Student: What surface does this 70-residue minibinder cover on its target, a cysteine hydrolase family protein from Luteibacter?

The target sequence is MSQTQDRPALLILDVFNTFDFPGGDALYRHALPAVDRIRRLRERFHRKRLPVIFVNDLLGHWEYGFDQLVDHVAASGPHGMSMVRALKPDERDLRLLKPRHSAFFETALPSLLHHLETRQIVVTGIAGDSCVLCTVLDAYVRGFEAIVPTDATASQTVERNDRVLAHLRETCAVRTPASADVLPD

The starting binder is NKISDMSYILFQIALQFGIEFREKLPYKSKWLDLRIKKLKEAIENNDARRAQKFAKKLLEVIRKEERRLQ

Folding the sequences together gives this model.
């Protein structure tokens, strides 16, 4: 049958971060298990030839392209290096920089999703209570179906992350399955 | 009655999207104008129930206009 959800896209938000800010260490520690789940999802999407889109905050570097931003993060210290080693984009991945929290705000993401004919997005990354929240709310308003795997997002605390997921379920009917249940083999 | 922090974000995103949609619409829509106005008023009055109502109605009007433009 047709594919009303026939080509979901994986969105990977803000995984390239230096973590050099108050609370950054806590976010990093909670992000590590989520990054492992995101890596597995990305492999699954690649195997199924489905789009994987990295959307990353430009971190104040308006002069950088995406790969320069990744190099900057890798050079910033062991936390940033760890994230780059885990998830560095390759030729199979799409990539966008964003100036604010939402991946939709002043980015090409709406045009890209239209080009891909994608109405369903799987939203992952950090922080759950910041960029993930804003992106999912924006997706809802724009008429996309968002799925947010519970174990593929992270906030500075588990409690803050759980509160966001509950809000999204209650307010926007967002599905929050385990990442293993997204496109299972 | 009061708008929670996370709901406020949703209502502001819906309002902004509605305004941007109206600016791109090649004709005037009386219902779109009304829904934008009512949502804005509900947010200003910190009225969660009315904001939820008019955010929903705004999104419904936008969906109808999108179908009309196809």
């Amino acid at each position: 049958m047709s594919q009303t959800q026939d080509r979901p896209a994986l969105l990977i938000l803000d995984v390239f971060n230096t973590f050099d800010f108050p609370g950054g260490d806590a976010l990093y520690r909670h992000a590590l298990p989520a990054v492992d789940r995101i890596r597995r999802l990305r492999e699954r999407f690649h195997r199924k030839r489905l789009p994987v889109i990295f959307v990353n905050d430009l971190l104040g570097h308006w002069e950088y392209g995406f790969d320069q931003l990744v190099d900057h993060v890798a050079a910033s210290g062991p936390h940033g290096m760890s994230m780059v080693r885990a998830l560095k984009p390759d030729e199979r991945d799409l990539r966008l920089l964003k100036p604010r929290h939402s991946a939709f705000f002043e980015t090409a993401l709406p045009s890209l999703l239209h080009h891909l004919e994608t109405r369903q997005i799987v939203v992952t990354g950090i922080a759950g209570d910041s960029c993930v929240l804003c992106t999912v709310l924006d997706a809802y308003v724009r008429g996309f179906e968002a799925i947010v795997p519970t174990d593929a997002t992270a906030s500075q605390t588990v409690e803050r992350n759980d509160r966001v997921l509950a809000h999204l379920r209650e307010t926007c009917a967002v599905r929050t399955p385990a990442s293993a249940d997204v496109l299972p083999d | 009655n009061k708008i929670s922090d996370m709901s406020y974000i949703l209502f502001q995103i819906a309002l902004q999207f509605g305004i941007e949609f109206r600016e791109k619409l090649p004709y005037k829509s009386k219902w779109l104008d009304l829904r934008i106005k009512k949502l804005k008023e509900a947010i200003e009055n910190n009225d969660a129930r009315r904001a939820q109502k008019f955010a929903k109605k705004l999104l419904e009007v936008i969906r109808k206009e999108e179908r009309r433009l196809q």

Tutor: It covers a largely helical patch where hydrophobic side chains lie beside charged ones. All structures and binding outcomes here are computed predictions, not measurements. The target residues we discuss are numbered above 100; lower numbers belong to the binder. Each mutant is made from, and compared with, the best design so far, the incumbent.

Student: In helix 1, S7 grazes the target's H167 and A14 grazes V141. Might the S7A, A14L mutant be expected to bind more poorly?

Tutor: Yes, much poorer binding is expected, and no reliable bound arrangement emerges. Leucine may crowd the interface, but such faint original contacts explain little.

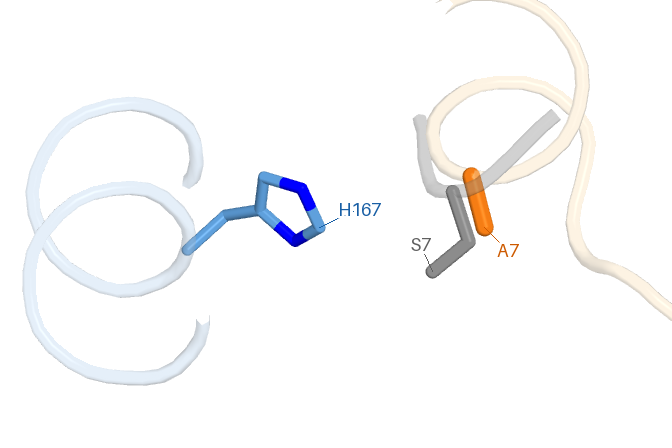
S7A is overlaid on the incumbent's pose near H167, with the old side chain gray, the new one orange and target residues blue. Throughout, dashed lines are the polar contacts of just the one model drawn; only those that persist from model to model count as bonds in the text.

Student: M6 rests on L133, V164 and H167, while loop residues L25 and K28 and helix 3's K53 make no lasting target contact. What's the likely effect of M6L, L25G, K28N and K53Y?

Tutor: Likely a large loss, with no dependable placement. The substitutions away from the interface might disturb the binder's fold, but the cause is unclear.

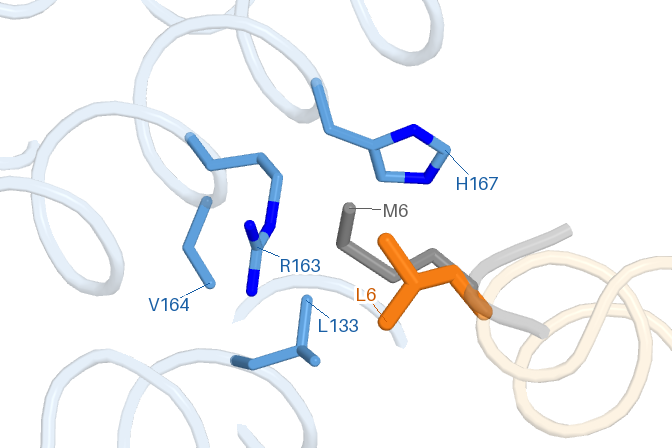
M6L is shown with target L133, R163, V164 and H167.

Student: Along helix 1, I13 lies against L137, D138 and V141, and F17 against V141 and R142. Should M6L, I13K, A14L and F17L together bind worse than the incumbent?

Tutor: Yes, far worse in the prediction, which finds no convincing fit. A14L and M6L each recur from a losing mutant, but neither is tested alone.

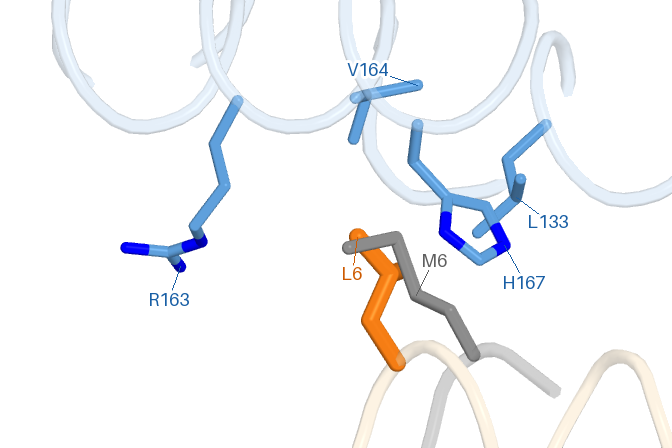
M6L appears among target L133, R163, V164 and H167.

Student: Would just I13K and F17Y, at those same contacts, hurt binding?

Tutor: No, they should help greatly, and this mutant becomes the incumbent. K13 lies along C134, L137 and D138 and forms a salt bridge with D138, while Y17 keeps V141 and R142. Lysine plausibly suits this spot because its carbon chain covers hydrophobic surface and its tip pairs with the acid. Still, Y17 may share the credit, and I13K does not rescue the previous mutant.

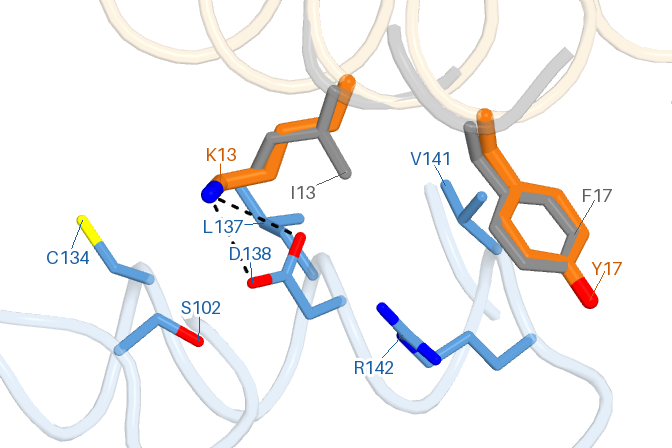
I13K and F17Y are shown with target C134, L137, D138, V141 and R142.

Student: M6 now touches L133, R163, V164 and H167. What's M6E likely to do, together with Y17F beside V141 and R142?

Tutor: Likely diminish binding sharply. E6 forms a salt bridge with R163 and keeps H167 but loses L133 and V164; F17 retains tyrosine's partners. The charge pair may not repay the lost hydrophobic packing, though removing the hydroxyl could also matter.

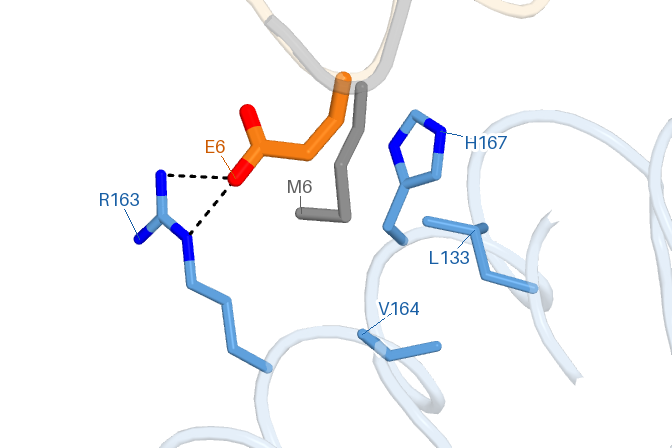
M6E is shown beside target L133, R163, V164 and H167.

Student: Helix 3's R63 hydrogen-bonds to the backbone of Y140 and V141. Might R63E, with M6K, K13R and Y17F along the helix 1 contacts, be expected to weaken binding?

Tutor: Yes, severe weakening is expected, leaving the binder's position uncertain. Glutamate cannot donate arginine's hydrogen bonds, and K6 may be repelled by R163.

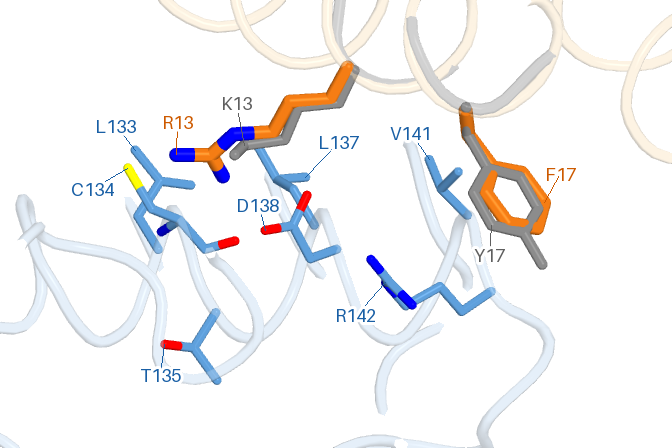
K13R and Y17F are overlaid on the incumbent's pose near target C134, L137, D138, V141 and R142.

Student: What's the likely effect of Y17R and R63K, replacing the ring against V141 and R142 and the arginine that holds the target's backbone?

Tutor: Likely a large loss. R17 keeps only V141 and K63 has no stable contact, although K13 gains V141. R142 may repel R17, and positive charge alone seems insufficient at 63.

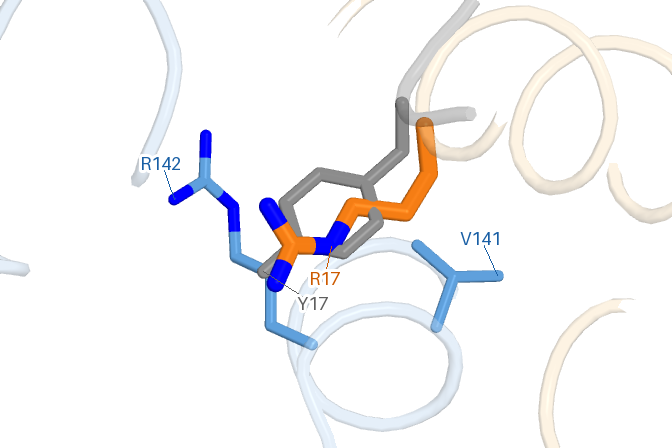
Y17R is shown with target V141 and R142.

Student: S7 brushes H167 and T171, next to M6's packing site; K13 pairs with D138, and R63 holds the backbone. Should the M6Y, S7Q, K13L, R63F mutant bind worse than the incumbent?

Tutor: Yes, it should be far worse, and no trustworthy complex emerges. Leucine and phenylalanine cannot supply that salt bridge and those hydrogen bonds, which probably contributes.

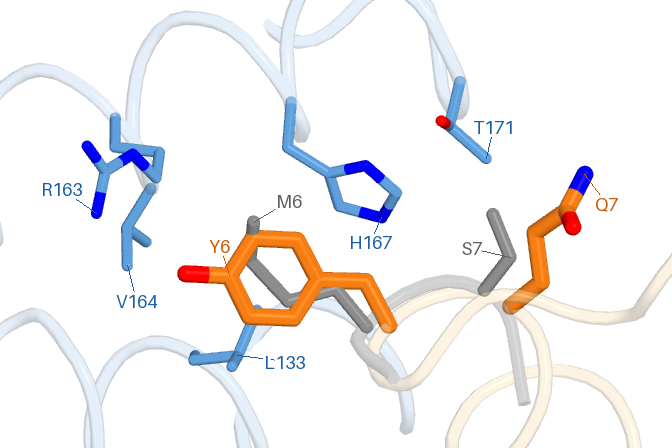
M6Y and S7Q are shown with target L133, R163, V164, H167 and T171.

Student: Loop residue S4 has no regular partner, helix 1's L10 sits against L137, Y140 and C172, and helix 3's Q52 skims T171. Would S4D, L10F and Q52F, plus M6L beside V164, hurt binding?

Tutor: No, they should help, and this mutant becomes the incumbent. F10 keeps leucine's partners and adds V141 and T171, while F52 settles against T171. L6 retains R163, V164 and H167 but loses L133, and D4 just reaches R163. Elsewhere, D5 gains a salt bridge with R163, and K56 hydrogen-bonds to Y140 and the backbone of T171. The rings may fill the interface better, though no substitution earns the credit alone.

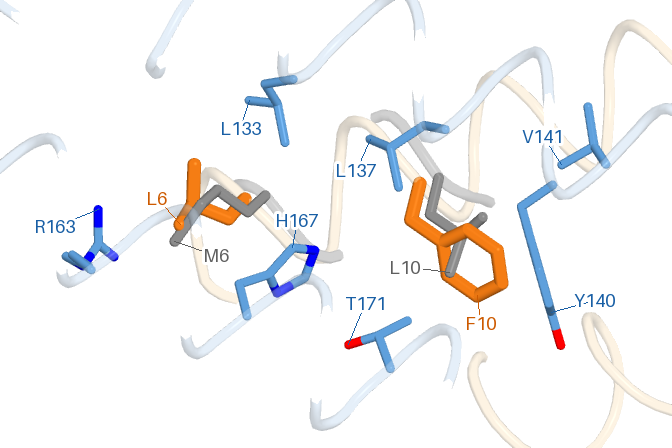
L10F and M6L are shown with target L133, L137, Y140, V141, R163, H167 and T171.

Student: Helix 3's L59 leans on Y140 and V141. What's L59N likely to do, with L6Q, F10L and K13Q at the helix 1 contacts we've described?

Tutor: Likely diminish binding greatly, with no well-defined docking. Polar amides probably suit the hydrophobic contacts poorly, and Q13 lacks the charge to pair with D138.

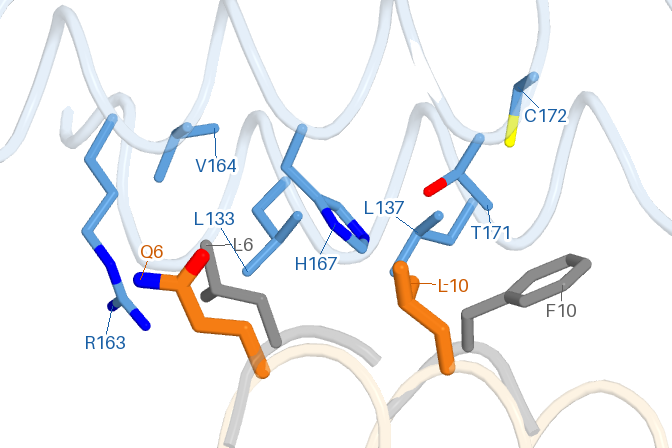
F10L and L6Q are overlaid on the incumbent's pose near target L137, R163, V164, H167, T171 and C172.

Student: In helix 1, D5 pairs with R163 and I9 touches L137. Might D5S and I9V, with K13L beside D138 and L59V beside Y140 and V141, be expected to bind more poorly?

Tutor: Yes, far poorer binding is expected, and the binder finds no clear seat. Neither salt bridge can form, and the shorter valines may leave gaps.

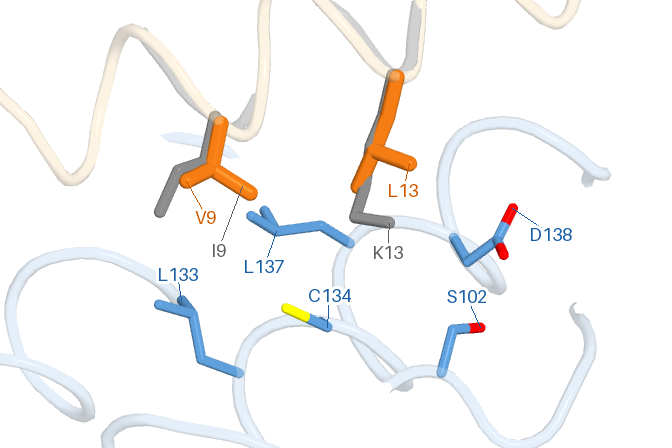
K13L and I9V are shown with target S102, L133, C134, L137 and D138.

Student: D5 and L6 both meet R163, and L6 also covers V164 and H167. What's the likely effect of D5N and L6K?

Tutor: Likely a large loss, and the binder shifts. N5 has no lasting partner, K6 lies against E159, R160 and R163, and S7 meets R163 and hydrogen-bonds to H167. I9 and F10 lose L137, and F10 also loses Y140. Removing an acid and adding a base near R163 may dislodge the helix from its hydrophobic seat.

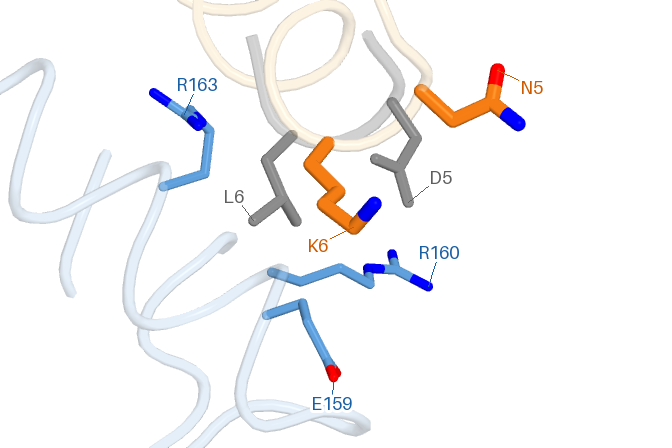
L6K and D5N are shown near target E159, R160 and R163, with the incumbent overlaid on the mutant's pose.

Student: S7 and A14 only brush H167 and V141 respectively, whereas F10 packs broadly and R63 bonds to the backbone. Should the S7N, F10S, A14H, R63H mutant bind worse than the incumbent?

Tutor: Yes, it is predicted to be far worse. S10 touches L137 and hydrogen-bonds to H167, H14 meets Y140 and V141, and N7 skims H167 and T171. H63 merely grazes V141, and K56 loses its hydrogen bonds. The new contacts apparently cannot replace the lost packing and helix 3 bonds.

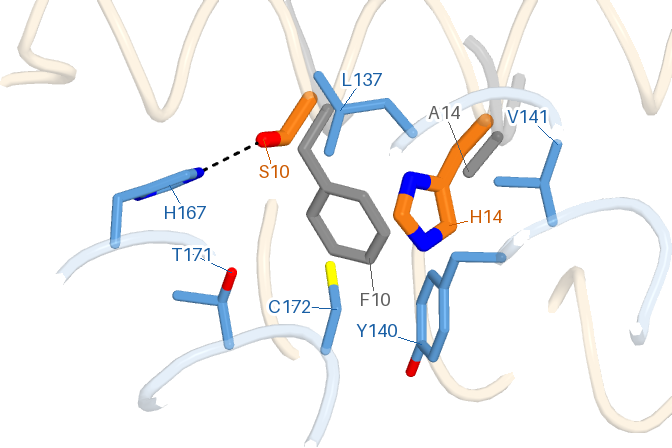
F10S and A14H are shown with target L137, Y140, V141, H167, T171 and C172.

Student: D4 grazes R163, while I9, F10 and Y17 line the target helix from L137 to R142. Would D4A, I9L, F10L and Y17V hurt binding?

Tutor: Yes, they're predicted to hurt badly, with no credible bound structure. Exchanging both rings for smaller side chains may leave too little surface in contact.

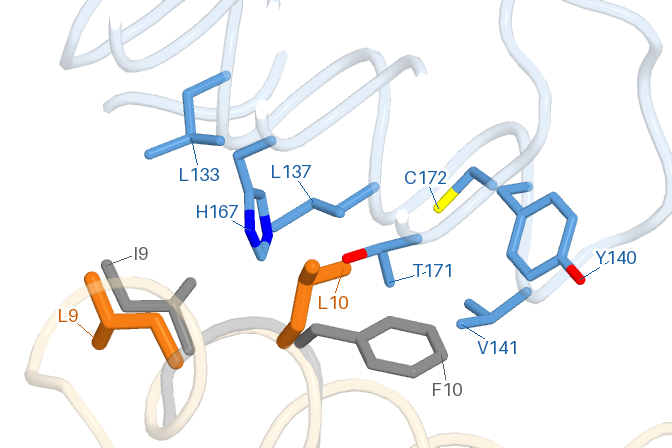
F10L and I9L are overlaid on the incumbent's pose near target L137, Y140, V141, T171 and C172.

Student: What are S7L and R63L likely to do, given S7's light touch on H167 and R63's bonds to Y140 and V141?

Tutor: Likely diminish binding greatly, leaving the placement unresolved. L63 cannot make those hydrogen bonds, though crowding by L7 could also contribute.

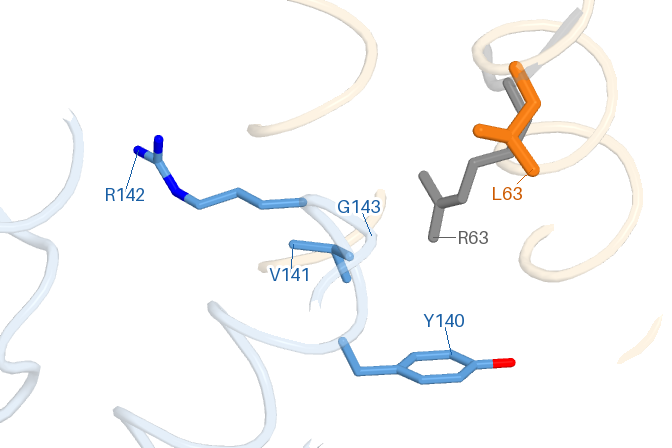
R63L is overlaid on the incumbent's pose near target Y140, V141, R142 and G143.

Student: Which design comes out best overall?

Tutor: The one carrying I13K and F17Y, followed by S4D, M6L, L10F and Q52F. It is predicted to bind far better than the start, with a confidently modelled interface.

Its sequence is NKIDDLSYIFFQKALQYGIEFREKLPYKSKWLDLRIKKLKEAIENNDARRAFKFAKKLLEVIRKEERRLQ

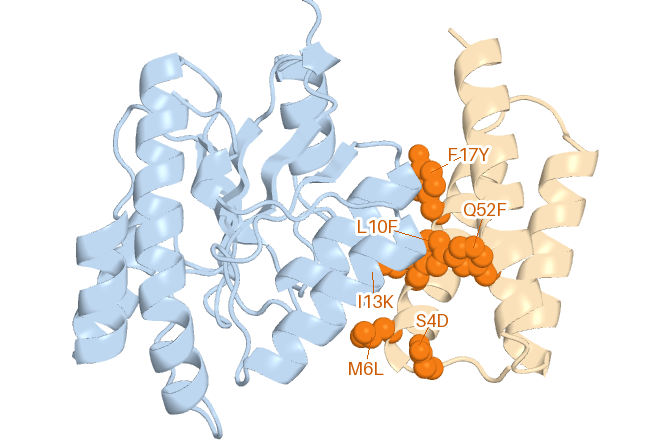
The final complex shows the target in pale blue and the binder in pale orange, with side chains that differ from the start as orange spheres.

Student: So what does this target want from a binder?

Tutor: The predictions favor a hydrophobic face with well-placed polar partners. On helix 1, that means nonpolar L6 against V164 and H167, I9 against L137, aromatic F10 across L137, Y140, V141, T171 and C172, and Y17's ring beside V141 and R142. Acidic D5 and basic K13 complement R163 and D138. On helix 3, F52 and L59 add packing, while K56 and R63 supply hydrogen bonds, including to the target's backbone.

They disfavor charge at 6, small side chains at 10, and giving up K13, the ring at 17 or R63. Bulk at 7 or 14 also appears only in losing mutants. Because every mutant combines substitutions, these preferences for single positions remain inferences.